Scientist: How does a small helical binder grip a site where greasy side chains lie among exposed backbone groups and charged residues? It has to cover the nonpolar surface without leaving buried polar atoms unpaired. Our target is a DUF2087 domain-containing protein from Streptomyces, and the design is a 64-residue minibinder.

The target sequence is: MQDAVHRLVEAEGPIHREVLVRHLGELLYEPQPARIRGRVEDAADRLVAEERVSETNGFFDLPDRTCTYARWPLPGLTKRPAEHVSPAERQRALLGLVEDRPGLLNAEQAVAAAAGFFGWSPRAGGAPPRLMSDLYLLRDTGVLTGWPDRLEPATGAGK

The starting binder is: MSREERIREEIYELNELGIENPEEALEKLEELAEESSDIRSWSIQMKLRTLRKFVKRRVELANQ

The predicted pose of the binder on its target:
Amino acid sequence: MQDAVHRLVEAEGPIHREVLVRHLGELLYEPQPARIRGRVEDAADRLVAEERVSETNGFFDLPDRTCTYARWPLPGLTKRPAEHVSPAERQRALLGLVEDRPGLLNAEQAVAAAAGFFGWSPRAGGAPPRLMSDLYLLRDTGVLTGWPDRLEPATGAGK
Amino acid sequence: MSREERIREEIYELNELGIENPEEALEKLEELAEESSDIRSWSIQMKLRTLRKFVKRRVELANQ
């Protein structure tokens, strides 16, 4: 179990706890992922204790790995609710979408662009406030400049 | 129509093809990815990345 969990976190991290259990169930041909949840969670906790995996707010990743990509939910096939996408992945997407159009997006437009990328409603549900919090963090840490009307990456952002 | 806009439309077309004929979709998608290698759009590159992984897995499962 530990080896399978470690390989899945390596391939798919940052990965939500619920998504990890579900995807391991698929990999192991287990139609009822709840049957393996305890074994998966115990293996993940051991890997965290051994410092081979890190956990932040229910998301697992490799230690010291920087989130460098965001995963596009395939239209009509996959759904990734905002609570199952890590703050790091959402923040990387906000940065990337601003990088595509530097100085051309205000804060609302950046949130709407990220919601559009992930297939979330830009106006309703839990995604807009989560994305706005992510955007505030990017402002407060100096990753983005031009707040709030002409967002652009700070020098060296995304490296 | 810009080159980037055409590539975005082709990504959606290849997503649909990848469901029904993953081998044909993979061949066309690898050609699109090579053609798009100089595109400086983060969103295009992430869409290509995800779709390539999905279609490759479907081809692998079809060959088992």

Colleague: All the structures and outcomes here are computed predictions, with no experimental check. The binder starts out using its first and third helices. Its W42 nestles among target A70, R92, A93, G96, L97 and F117, and the start of its third helix hydrogen-bonds to target D100. Most other contacts are with the target loop running from Y69 to L77.

Scientist: Take that design as the parent sequence, to be replaced whenever a variant outperforms it. What does R49K, in the third helix, do?

Colleague: It is predicted to impair binding. Arginine rests against target Y69, whereas lysine finds no steady partner, perhaps because it lacks the flat guanidinium group that suits an aromatic ring. Binder Y12 also loses its contacts, and binder N15 trades its hydrogen bond to the backbone of target P75 for simple packing.

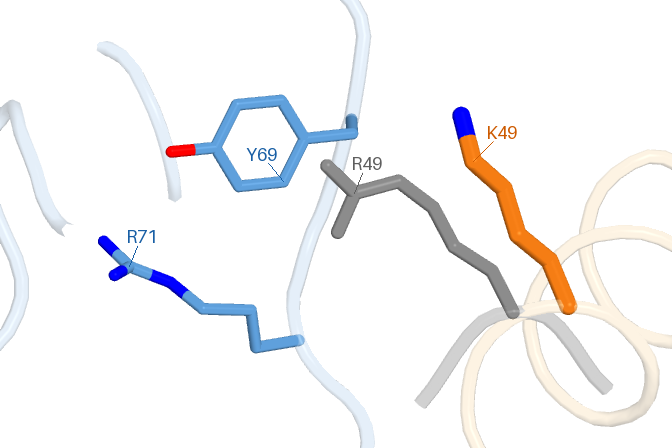
Binder mutation R49K is shown with the old side chain in gray, the new one in orange, and target Y69 and R71 in blue. These views use one predicted model apiece and draw its polar contacts as dashes; some don't hold up in repeat predictions, and the text doesn't count them.

Scientist: What about R40I, in the loop before the third helix, together with M46K inside that helix?

Colleague: Predicted affinity is far lower. In the parent sequence, M46 lies against target Y69 and F117, while R40 only grazes target D100. The variant cannot be placed reliably on the target. Burying a charge between aromatic rings could be costly, but this pair doesn't separate the two mutations.

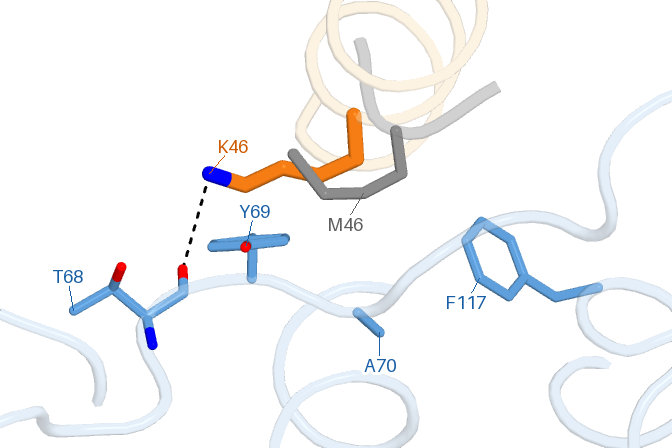
Binder mutation M46K is shown with target T68, Y69, A70 and F117.

Scientist: And R40K alone?

Colleague: Predicted binding is essentially unchanged, so the parent sequence stays. Either side chain merely brushes target D100, which suggests that this loop position forms no important salt bridge despite the opposite charges.

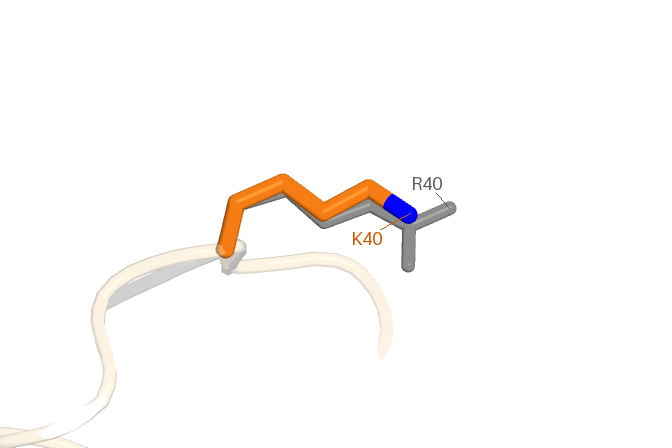
Binder mutation R40K is shown with no target residue near enough to draw.

Scientist: How does L51H fare, farther along the third helix?

Colleague: That variant is expected to be a much weaker binder. Histidine still meets target L74, as leucine does, but three nearby contacts disappear: binder Y12 with target W72, binder I19 with target L77, and binder T50 with target L74. A polar, flat ring probably fits this hydrophobic cluster poorly, even while touching the same partner.

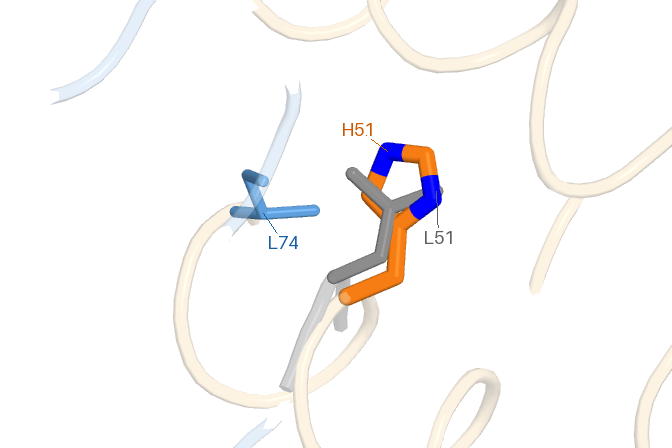
Binder mutation L51H is shown beside target L74.

Scientist: Suppose we combine S43R and M46L near the start of that helix.

Colleague: The result is a large predicted loss. The parent's S43 hydrogen-bonds to target D100 through both backbone and side chain, and its M46 contacts target Y69 and F117. The variant has no trustworthy bound arrangement to compare. Arginine's bulk or leucine's branching might disturb the fit, but neither can be singled out.

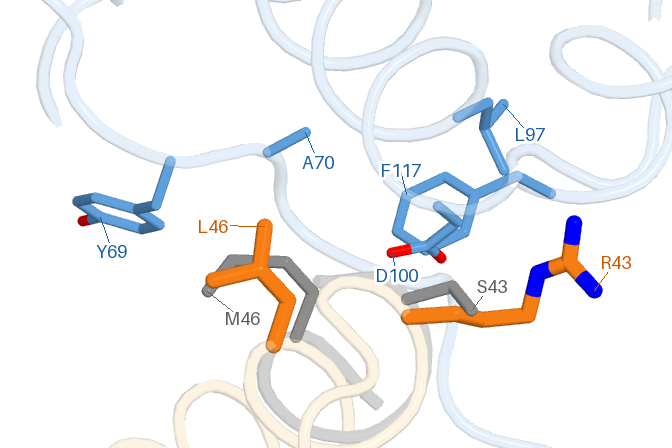
Binder mutations M46L and S43R are shown with target Y69, A70, L97, D100 and F117.

Scientist: What happens with Y12S in the first helix, paired with R40I?

Colleague: This variant is inferior by the score. Tyrosine covers target W72 and P75, while the short serine holds neither. Binder N15, I19 and L51 also lose their contacts with the target loop. Position 40 remains marginal, so the missing aromatic ring is the likelier cause, though it isn't tested alone.

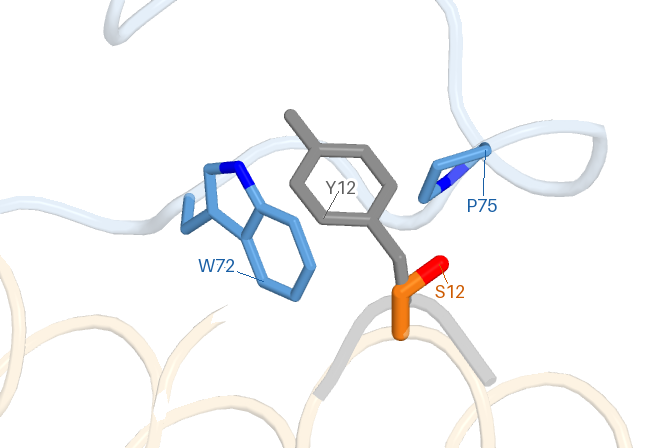
Binder mutation Y12S is shown with target W72 and P75.

Scientist: And N21D, in a binder loop, with R49I?

Colleague: Together they are predicted to impair binding severely. Position 21 has no persistent target contact before or after. Isoleucine gives up arginine's contact with target Y69, and binder I19 leaves target L77. Those changes don't readily explain so large a drop, and effects on the binder's own fold may contribute.

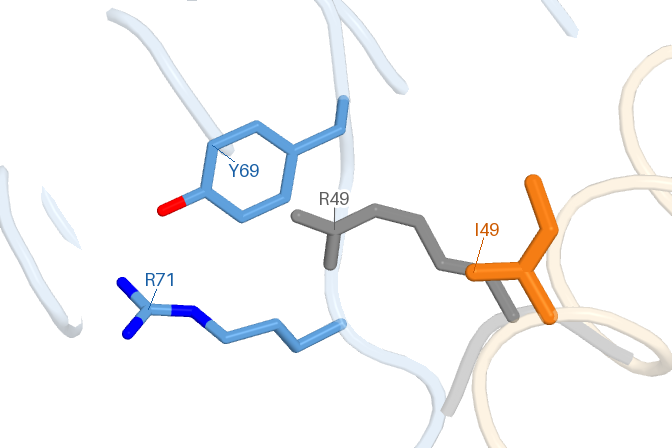
Binder mutation R49I is shown with target Y69 and R71.

Scientist: What does M46Y do by itself?

Colleague: Predicted affinity falls sharply, and the model no longer settles on a convincing complex. Flexible methionine fits against target Y69 and F117, where a rigid tyrosine may simply be too large. Aromatic neighbors don't guarantee room for another ring.

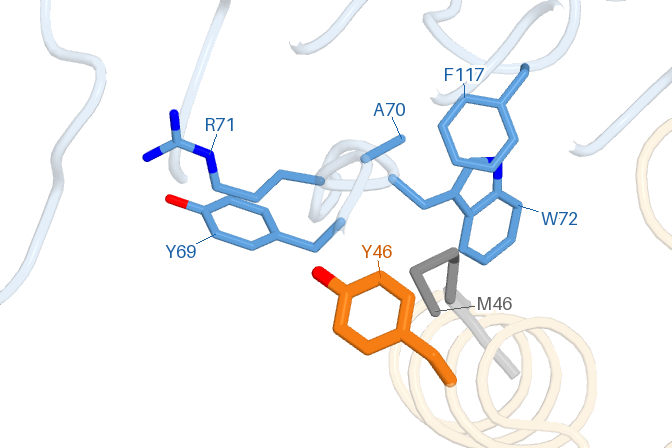
Binder mutation M46Y is shown with target Y69, A70, R71, W72 and F117.

Scientist: How about I19G in the first helix with K47P in the third?

Colleague: A much weaker binder is expected. Glycine loses isoleucine's contact with target L77 and only skims target P75. Proline keeps lysine's partners, target W72 and F117, but binder M46 leaves F117, and binder Y12 and N15 lose their packing and hydrogen bond, respectively, to target P75. Either mutation could destabilize its helix, since glycine is very flexible and proline lacks a backbone NH.

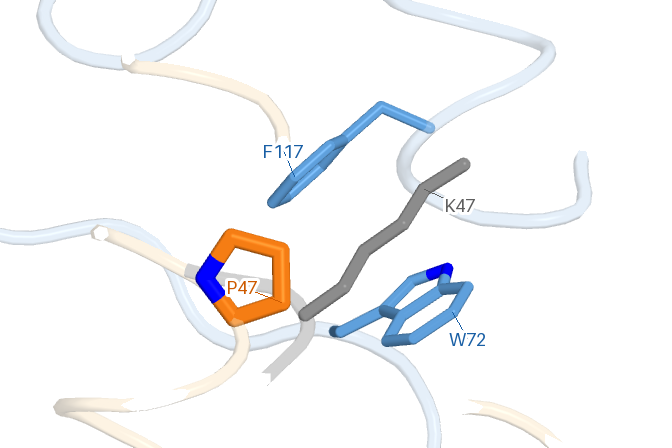
Binder mutation K47P is shown with target W72 and F117.

Scientist: What does M46N do?

Colleague: It is predicted to improve binding, and this variant becomes the parent sequence. Where methionine contacts target Y69 and F117, asparagine sits against Y69 and A70 and hydrogen-bonds to the A70 backbone. A compact amide plausibly satisfies a polar group that methionine leaves unpaired. Binder R49 also gains a hydrogen bond to target T68, while binder T50 and K53 reach target R71 and Y69, respectively. These gains apparently outweigh losing the binder's I19 contact and the side-chain bonds from its S41 and S43 to target D100.

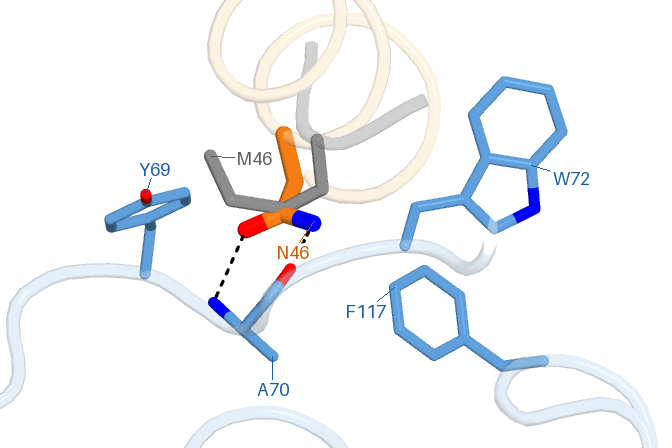
Binder mutation M46N is shown with target Y69, A70, W72 and F117.

Scientist: With N46 in place, what about F54W, toward the far end of the third helix?

Colleague: There is no clear predicted gain or loss, so F54 stays. Both rings lie across target L74 and L77, and binder N15 adds packing against target P75. The leucine patch seems to accept a larger ring without rewarding it.

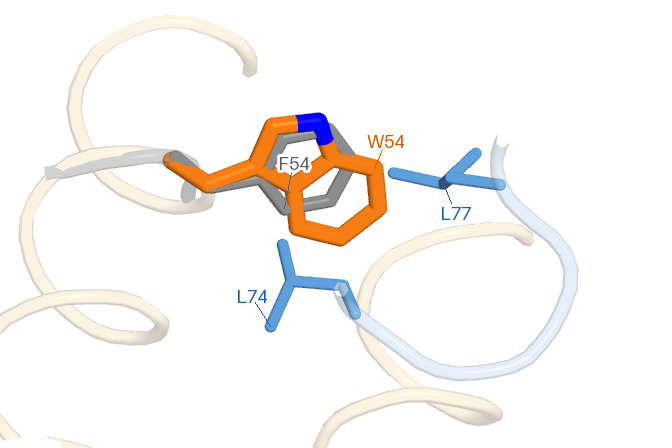
Binder mutation F54W is shown with target L74 and L77.

Scientist: How does R49H compare with the parent sequence?

Colleague: Its predicted affinity is lower. Histidine retains the contact with target Y69 but lacks arginine's hydrogen bond to target T68. Farther away, binder Y12 leaves target P75, binder N15 swaps its hydrogen bond there for packing, and binder L51 separates from target L74. The cost may lie in that wider loosening.

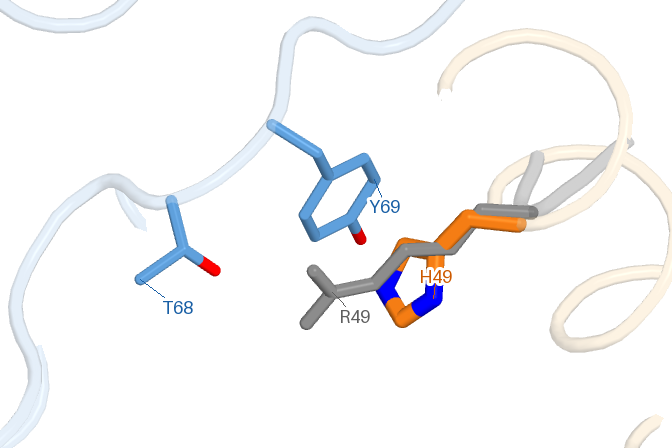
Binder mutation R49H is shown with target T68 and Y69.

Scientist: And K47Y, also in the third helix?

Colleague: It is far inferior by the score. Lysine lies along target W72 in this parent, and tyrosine touches both W72 and F117. Binder S43 and K53 even gain hydrogen bonds. However, binder T50 loses its bond to the backbone of target W72 and its contact with target L74. The bulky ring may displace that loop, at a cost the new contacts can't repay.

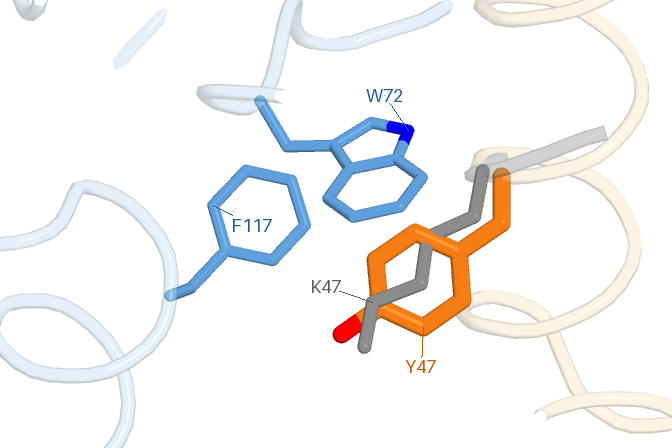
Binder mutation K47Y is shown with target W72 and F117.

Scientist: What happens with R49N?

Colleague: Predicted affinity stays about level, and the mutation isn't kept. Asparagine touches target Y69 without bonding to target T68, and binder N46 slips off Y69. Histidine lacks the same hydrogen bond, so its absence alone probably doesn't explain the R49H result.

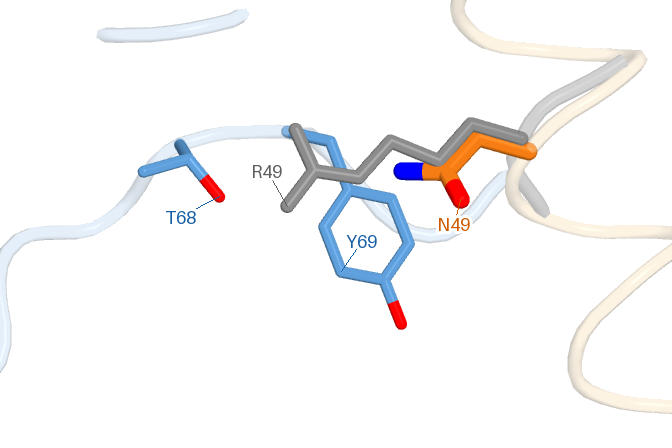
Binder mutation R49N is shown with target T68 and Y69.

Scientist: What about T50S, one residue along?

Colleague: It is expected to bind about as well, leaving the parent sequence unchanged. Serine keeps the hydrogen bond to the backbone of target W72 and the contact with target R71, while exchanging packing on target W72 and L74 for Y69. Among other shifts, binder N15 loses its hydrogen bond and binder R57 gains a salt bridge to target E12. The hydroxyl may matter more than threonine's methyl group, although those shifts could mask a cost.

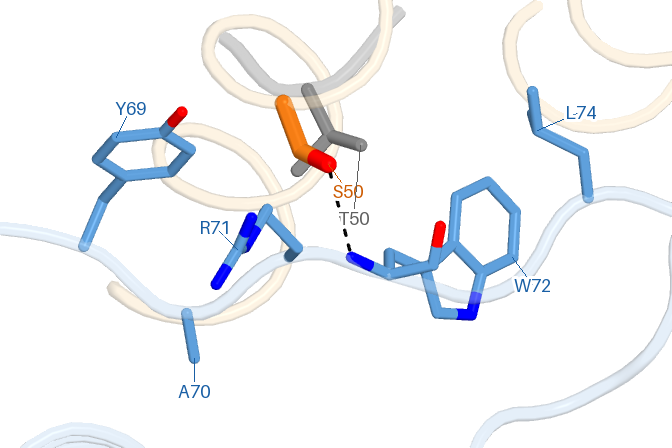
Binder mutation T50S is shown with target Y69, A70, R71, W72 and L74.

Scientist: And S43L together with R49K?

Colleague: That pair gives a predicted gain, and both mutations are carried forward. Leucine preserves the backbone hydrogen bond to target D100 and adds nonpolar contact with target F117. Lysine keeps arginine's bond to target T68 and its contact with target Y69, though binder N46 loses Y69. Covering F117 is a plausible reason, particularly as the parent's serine side chain no longer bonds to D100, but neither mutation is isolated here. R49K alone is a predicted loss in the starting design, so its surroundings seem to matter.

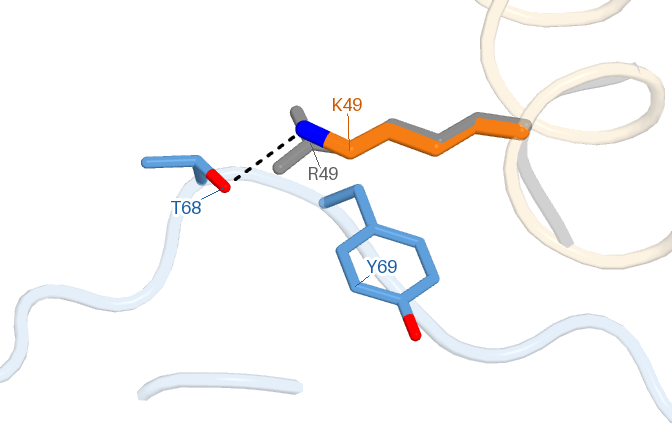
Binder mutation R49K is shown with target T68 and Y69.

Scientist: Which design comes out best overall?

Colleague: The one carrying S43L, M46N and R49K. It is expected to be a stronger binder than the starting design, and its interface is modelled with confidence.

Its sequence is: MSREERIREEIYELNELGIENPEEALEKLEELAEESSDIRSWLIQNKLKTLRKFVKRRVELANQ

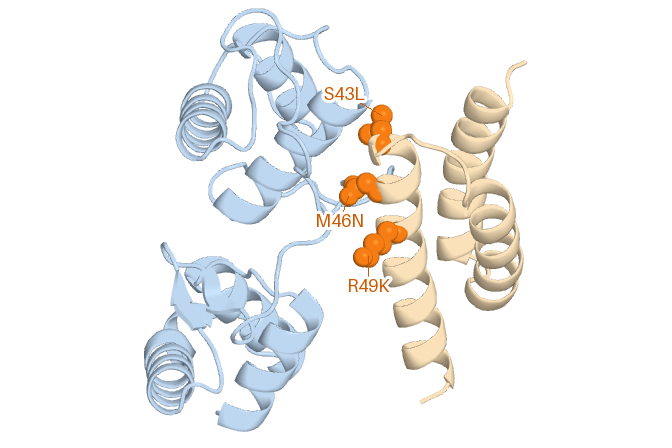
The final complex is shown with the target in pale blue, the binder in pale orange, and the side chains changed by S43L, M46N and R49K as orange spheres.

Scientist: So what does this target want from a binder?

Colleague: The predictions favor snug nonpolar packing combined with hydrogen bonds to the backbone of the target loop. Binder W42 appears to be the anchor, though no variant tests it, and the backbone at binder positions 42 and 43 pairs with target D100. Leucine at 43 can cover target F117. A compact amide at binder 46 and a small hydroxyl side chain at 50 suit the backbone of target A70 and W72.

Around those bonds, the favored binder has slender K47 against target W72, hydrophobic L51 against target L74, and an aromatic ring at 54 over target L74 and L77. Its first helix places I11 on target W72, with aromatic Y12 and hydrogen-bonding N15 at target P75. Binder position 49 does best when it keeps contact with target Y69, using arginine, asparagine or, in a suitable setting, lysine, though histidine shows that this contact isn't enough.

The predictions argue against tyrosine at binder 46 or 47 and histidine at 51. Less directly, because the evidence comes from paired mutations, they also discourage removing the ring at 12 or putting glycine and proline into the contacting helices.